Fitting a minibinder to an Asgard SCP2 protein

The target was an SCP2 domain-containing protein from the Asgard group of archaea, possibly just one domain of it. The site combined a hydrophobic helical surface, a neighboring strand and a proline-rich tail.

Target sequence: MAEEEKTHESAMEEEKEWYEEEFPDKWWFQISWIRQKTETEPSGLMLFIDYMLDQAIITPEAVKIASLIPHRLVLIEIVHPKKKLIERLSFMISPTSVTPDIPDTEPDLIIRISYYDIAKFLLGKASFSESFFLGRGEIFGNVLALIDIADILEVAQGKKMDQAKEARPKIWPVGFP

The starting binder, 79 residues long: HQKITPEEIKKLFDAVEKIQKGEAAAKYGQSDAIEALKEGIKKARDIKALFEKMGEKQAAQEAQNKIEELQKDLKEVES

Predicted starting complex, target first:
């Protein structure tokens, strides 16, 4: 009796991924800044666009930080575990934007990360760096751009910039060839 | 580009934190500014070496530029 129930629960846990419990059906309907309340789960691009429009643009602190950061071009490869798809998009800093597909020029940084790790971060449920510290994300290139992305996105979430970041308006000087 | 390990990412984040603390201590005239700047310079050199090992020339140059900025800050605090 107890052994059978224990086995059943273990089997259920082995069949479920962490994101299935944290992201139930229609989870995006409950998120105020996600504009598209459709039957289809929003793409990574839709998440970033809605996040940028509703959070980053109206957050003066995020705009201030973006003006202090060197121009960064980041290729983000979003792996969707349920759809077996890899969505590629370009995230640019200074000015901050997100567009579909790979960039026209060589990116400074390439990030490969799960759709649900991105979603978890954008919802404020995990730090941007957490997936990479746990080895779930992959990073190639100039990782200083990762810190710049994290700074902008965390300020856009309403997290207060700490005293160190406020004291030095320019986080990293623009590199000059 | 080479893949960056989780350990290298943690080292980078720690270094940036120390660098930023040194900068803040200098700007606000904190009593630990000299020591904090020296720690920041040490960490900036560490990540420059890491970027050089990885073949990331632009990142290494950015780290070098930061070292030079911190050294100027240190001279101003010490004067």
């Amino acid at each position: 009796m107890a052994e059978e129930e224990k086995t059943h629960e273990s089997a259920m846990e082995e069949e479920k991924e962490w994101y299935e419990e944290e992201f139930p059906d229609k989870w995006w309907f409950q998120i105020s800044w996600i504009r598209q309340k459709t039957e289809t789960e929003p793409s990574g691009l839709m998440l970033f666009i809605d996040y940028m429009l509703d959070q980053a643009i109206i957050t003066p602190e995020a705009v201030k930080i973006a003006s202090l950061i060197p121009h960064r071009l980041v290729l983000i490869e979003i792996v969707h575990p349920k759809k077996k798809l890899i969505e590629r998009l370009s995230f640019m800093i200074s000015p901050t934007s997100v567009t579909p597909d790979i960039p026209d020029t060589e990116p400074d940084l390439i990030i490969r990360i799960s759709y649900y790790d991105i979603a978890k971060f954008l919802l404020g449920k995990a730090s941007f760096s957490e997936s990479f510290f746990l080895g779930r994300g992959e990073i190639f290139g100039n990782v200083l751009a990762l810190i710049d992305i994290a700074d902008i996105l965390e300020v856009a979430q309403g997290k207060k910039m700490d005293q160190a970041k406020e004291a030095r308006p320019k986080i990293w000087p623009v590199g000059f060839p | 580009h080479q893949k960056i390990t989780p350990e290298e990412i943690k080292k980078l984040f720690d270094a940036v934190e120390k660098i930023q603390k040194g900068e803040a201590a200098a700007k606000y005239g904190q009593s630990d500014a000299i020591e904090a700047l020296k720690e920041g310079i040490k960490k900036a050199r560490d990540i420059k070496a890491l970027f050089e090992k990885m073949g990331e020339k632009q990142a290494a140059q950015e780290a070098q530029n930061k070292i030079e900025e911190l050294q100027k800050d240190l001279k101003e605090v010490e004067s």

All structures and outcomes here were computed, with each effect on binding judged from a model's assessment of the interface rather than measured. Every variant was built on the working design, the best so far, and compared with it.

With p.Lys27Arg/p.Ile47His/p.Ala63Phe, predicted affinity was far lower. In binder helix 1, Lys27 had hydrogen-bonded to the backbone of target Ala167, while Ile47 in helix 2 and Ala63 in helix 3 only grazed target Trp172. The variant could not be placed confidently. The new rings may have disturbed the binder's own packing, but no replacement could be singled out.

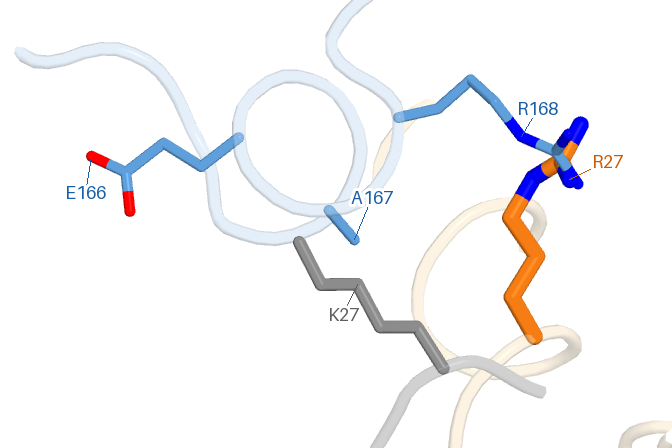
Binder p.Lys27Arg overlaid on the earlier pose near target Glu166, Ala167 and Arg168, with the old side chain gray, the new one orange and target residues blue. Only one of the repeated predictions is pictured each time, with dashes for its possible hydrogen bonds; the description keeps to bonds found in a majority of the models.

The replacement p.Lys10Arg left predicted affinity about the same. This helix 1 position still rested on target Phe133, and arginine's added hydrogen bond to that residue's backbone brought no evident benefit. Lysine stayed.

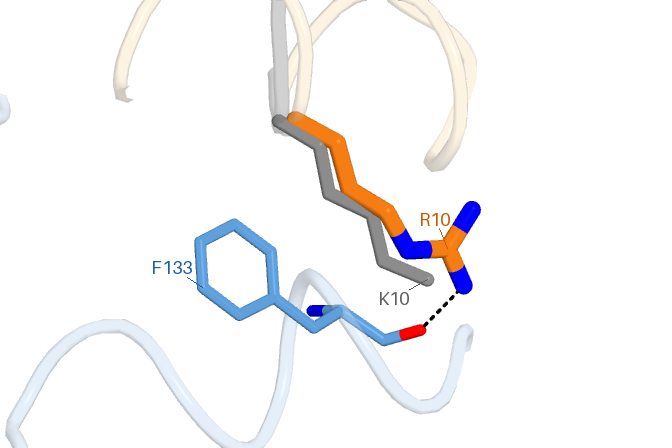
Binder p.Lys10Arg beside target Phe133.

In helix 3, p.Ala59Met was expected to hurt. Alanine had sat against target Asn142, and with methionine the model found no reliable pose. The spot may have been too tight for a long side chain.

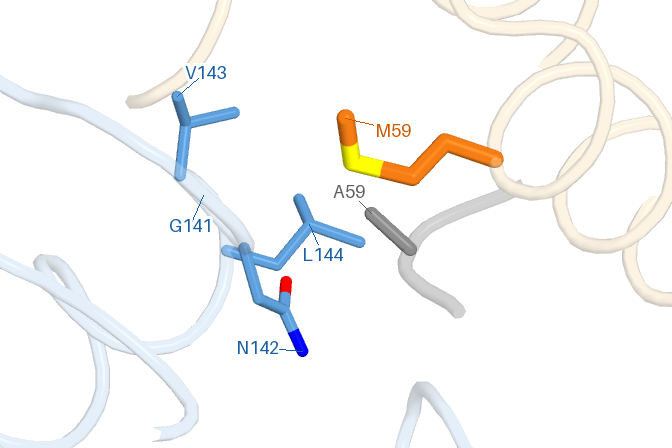
Binder p.Ala59Met near target Gly141, Asn142, Val143 and Leu144.

The variant p.Ala24Trp/p.Tyr28His/p.Ile47Lys was much less likely to bind, by the model. On helix 1, Ala24 had met target Ala164, and Tyr28 had met target Gln163. No trustworthy pose remained. Tryptophan's bulk or a charge in place of hydrophobic Ile47 could have been responsible.

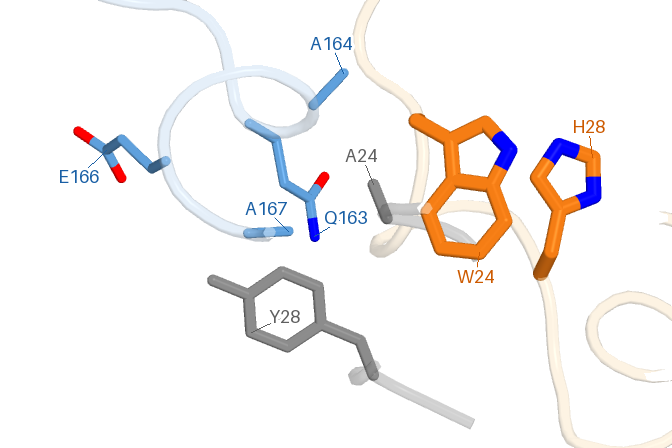
Binder p.Ala24Trp/p.Tyr28His overlaid on the earlier pose near target Gln163, Ala164 and Ala167.

For p.Glu69Gln, the predicted effect was neutral. The helix 3 glutamate had formed a salt bridge with target Arg168 and leaned on target Pro173, whereas glutamine only brushed the proline. The bridge apparently contributed little, and the working design was unchanged.

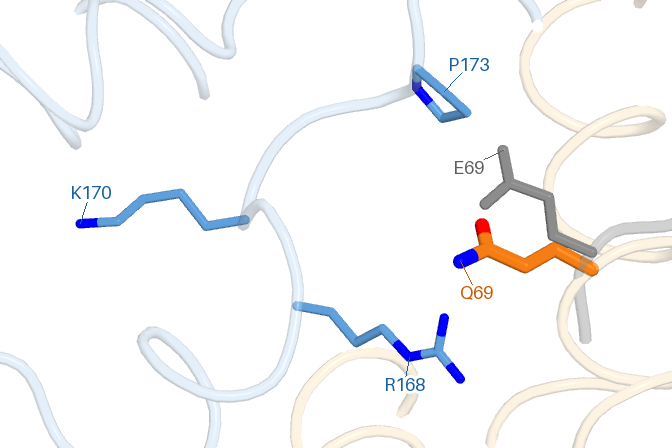
Binder p.Glu69Gln near target Arg168, Lys170 and Pro173.

Predicted affinity increased greatly with p.Ile4Trp. In the binder's N-terminal loop, isoleucine had made a backbone-to-backbone hydrogen bond with target Ile139 and packed against target Ile139 and Val143. Tryptophan preserved all this, reached target Phe140 and hydrogen-bonded to the backbone of target Gly141. Its broad ring, carrying an NH donor, seemed well suited to a hydrophobic patch edged by exposed backbone. Binder Phe13 also gained contact with target Ala150. This became the working design.

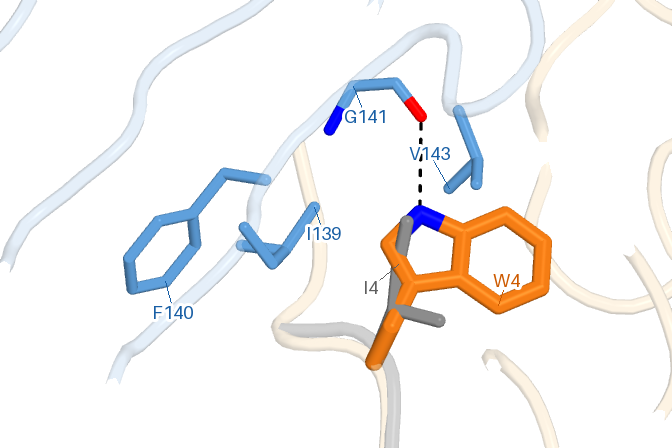
Binder p.Ile4Trp with target Ile139, Phe140, Gly141 and Val143.

The combination p.Gln2Lys/p.Leu12Ser/p.Gln20Asp was expected to help. Loop position 2 stayed peripheral, and in helix 1, Ser12 touched target Val143 as leucine had. Gln20 had lain against target Ala164, Lys165 and Arg168, but aspartate only skimmed the alanine. Binder Phe51 gained target Val143, while binder Trp4 lost target Phe140, and binder Tyr28 and Gln30 lost target Gln163. These contacts did not explain the gain. All three replacements were carried forward.

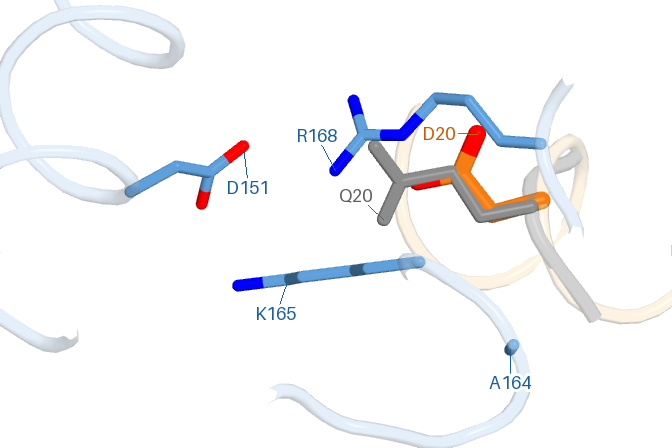
Binder p.Gln20Asp near target Asp151, Ala164, Lys165 and Arg168.

The predicted effect of p.Lys3Glu was strongly negative. The loop lysine had packed against target Phe140 and formed a salt bridge with target Glu138. Reversing the charge left no confident placement, plausibly because attraction became repulsion.

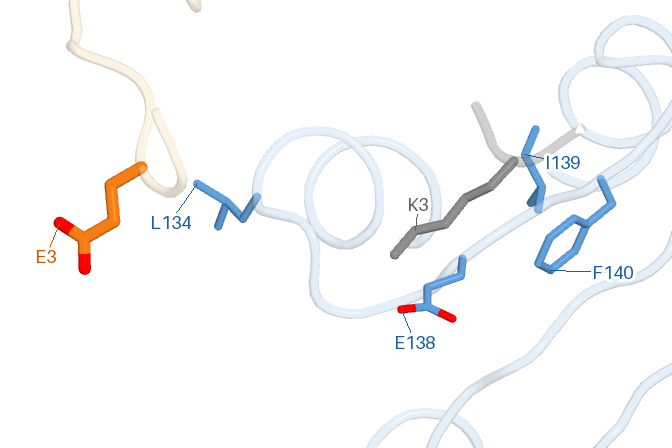
Binder p.Lys3Glu overlaid on the earlier pose near target Glu138, Ile139 and Phe140.

Predicted affinity decreased sharply with p.Trp4Phe, and the pose became uncertain. Phenylalanine could not supply tryptophan's side-chain hydrogen bond to target Gly141. Yet neither could isoleucine, which had supported a pose, so the ring's shape probably mattered too.

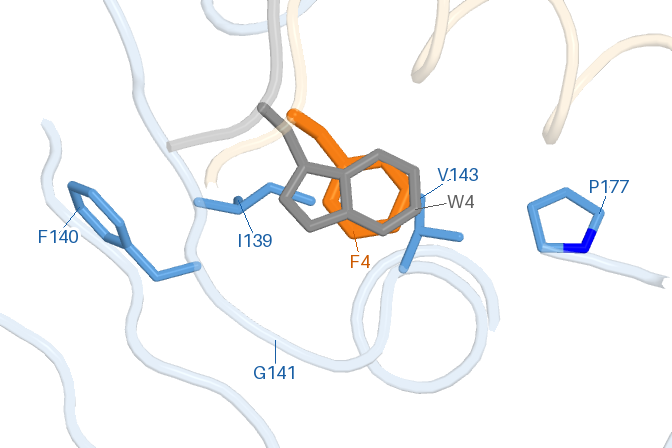
Binder p.Trp4Phe near target Ile139, Phe140, Gly141 and Val143.

By the model, p.Glu23Tyr/p.Asn65Leu/p.Glu69Arg was more likely to bind. All three positions had been making little or no steady contact in the working design. Now Tyr23 in helix 1 packed against target Pro169, while in helix 3, Leu65 met target Trp172 and Phe176, and Arg69 lay along target Pro169 and Ile171. Binder Gln61 also reached target Phe176, and Trp4 regained target Phe140. Covering the tail's nonpolar groups may have driven the gain, though the credit could not be divided. The trio joined the working design.

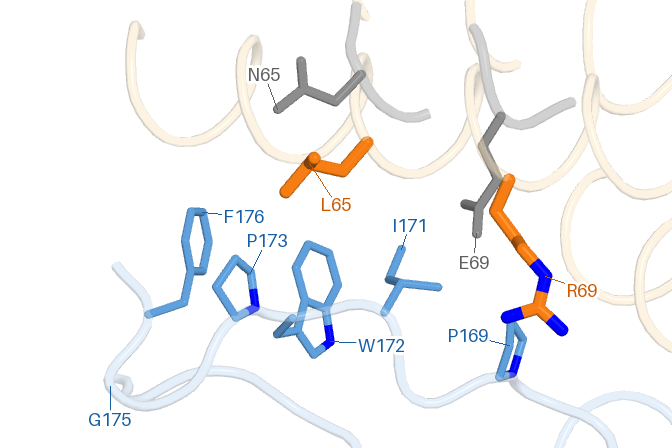
Binder p.Asn65Leu/p.Glu69Arg with target Pro169, Ile171, Trp172 and Phe176.

Predicted affinity hardly moved with p.Lys2Gln/p.Phe13Tyr/p.Asp20Glu. Position 2 remained marginal. In helix 1, Tyr13 kept phenylalanine's contacts with target Ser129, Phe133 and Ile147 but lost target Leu146 and Ala150. Asp20 had by now formed a salt bridge with target Arg168. Glutamate retained it and added one to target Lys165, but approached the like charge of target Asp151. Gains and losses may have canceled, and nothing was kept.

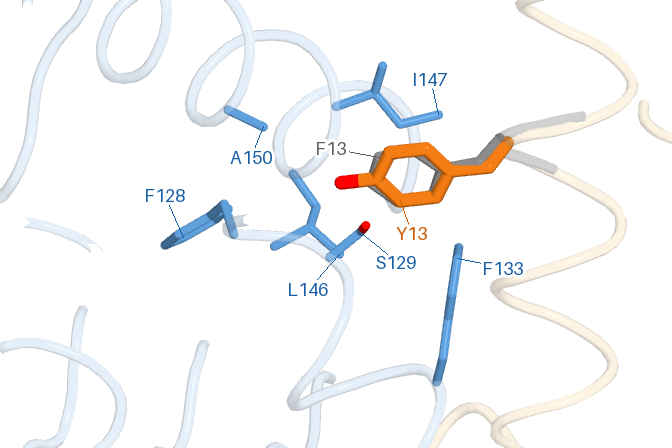
Binder p.Phe13Tyr among target Ser129, Phe133, Leu146, Ile147 and Ala150.

The variant p.Ile9Glu/p.Asp20Met/p.Arg69Lys was expected to hurt badly and yielded no dependable pose. Ile9 in helix 1 had nestled against target Phe132, Phe133 and Ile139, an unfavorable setting for a charge. That made glutamate the likeliest cause, although Asp20's salt bridge and Arg69's packing on the tail were also at stake.

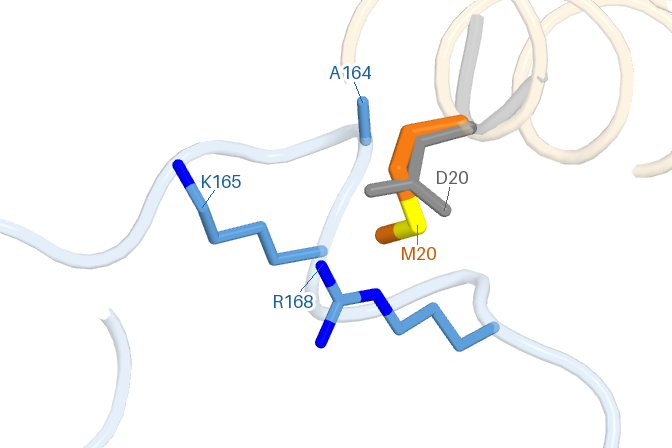
Binder p.Asp20Met overlaid on the earlier pose near target Ala164, Lys165 and Arg168.

Predicted affinity was lower for p.Trp4Ile/p.Phe13Val/p.Arg69Thr. Ile4 kept the backbone pairing with target Ile139 but lacked tryptophan's hydrogen bond to target Gly141. Val13 retained only target Ile147 from phenylalanine's broad footprint, and binder Ile9 slipped off target Phe132 and Ile139. Thr69 touched the same tail residues as arginine, so losing the two aromatics seemed the likelier explanation.

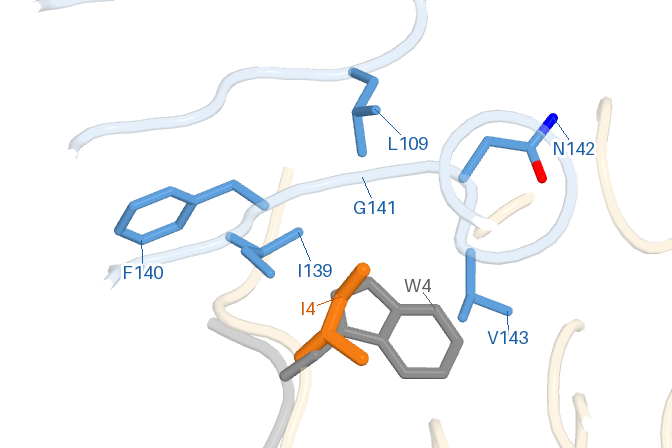
Binder p.Trp4Ile near target Ile139, Phe140, Gly141 and Val143.

In the binder's loops, p.His1Glu/p.Lys2Met/p.Glu56Leu made no real difference to predicted affinity. His1 had rested on target Phe140 and Gly141, whereas glutamate only grazed the former. Met2 stayed peripheral, and Leu56 met target Gly141 as glutamate had. These edge positions appeared tolerant, and the working design stood.

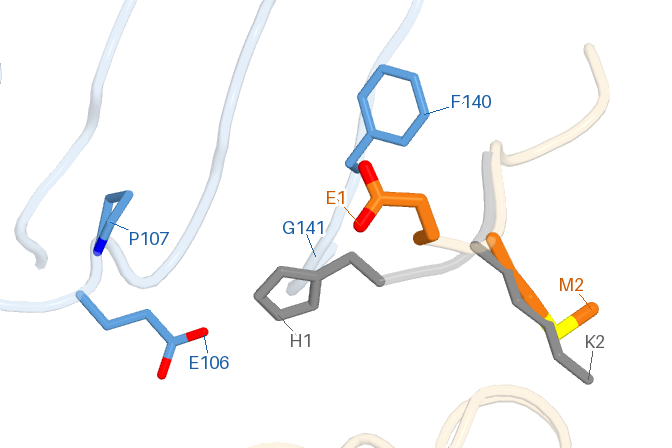
Binder p.His1Glu/p.Lys2Met near target Glu106, Pro107, Phe140 and Gly141.

With p.Lys2Leu/p.Asp20Glu/p.Phe51Asn, the predicted effect was severely negative, and no convincing pose emerged. Phe51 in helix 2 had covered target Val143 and Leu144, which a small polar asparagine would do poorly. Since Glu20 and several residues at position 2 had been tolerated, Asn51 was the main suspect.

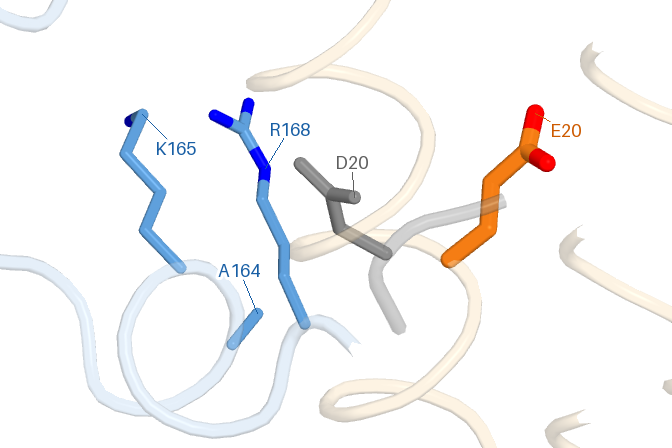
Binder p.Asp20Glu overlaid on the earlier pose near target Ala164, Lys165 and Arg168.

The best design overall carried p.Gln2Lys/p.Ile4Trp/p.Leu12Ser/p.Gln20Asp/p.Glu23Tyr/p.Asn65Leu/p.Glu69Arg. Its interface was modeled confidently, and its predicted affinity was far higher than that of the starting binder.

Final sequence: HKKWTPEEIKKSFDAVEKIDKGYAAAKYGQSDAIEALKEGIKKARDIKALFEKMGEKQAAQEAQLKIERLQKDLKEVES

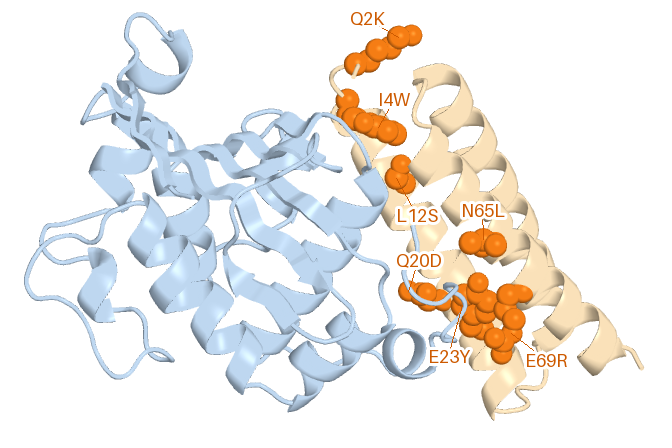
The final complex, with the target pale blue, the binder pale orange and side chains differing from the start as orange spheres.

The predictions most clearly favored tryptophan at binder position 4, beside target Ile139 to Val143, and lysine at position 3, facing target Glu138. With less certainty, because the replacements came in groups, they favored hydrophobic Ile9, Phe13 and Phe51 over the patch formed by target Phe132, Phe133, Val143, Leu144 and Ile147. They also favored Tyr23, Leu65 and Arg69 together along the target's tail, and accepted an acidic residue at position 20 near target Arg168.

They disfavored an acid at binder position 3, phenylalanine at 4 and a long side chain such as methionine at 59, and probably a charge at 9 or a small polar residue at 51. Extra polar contacts at positions 10 and 20 brought no clear predicted gain, so the model's preference seemed to lie with well-fitted hydrophobic packing, anchored at the target's strand.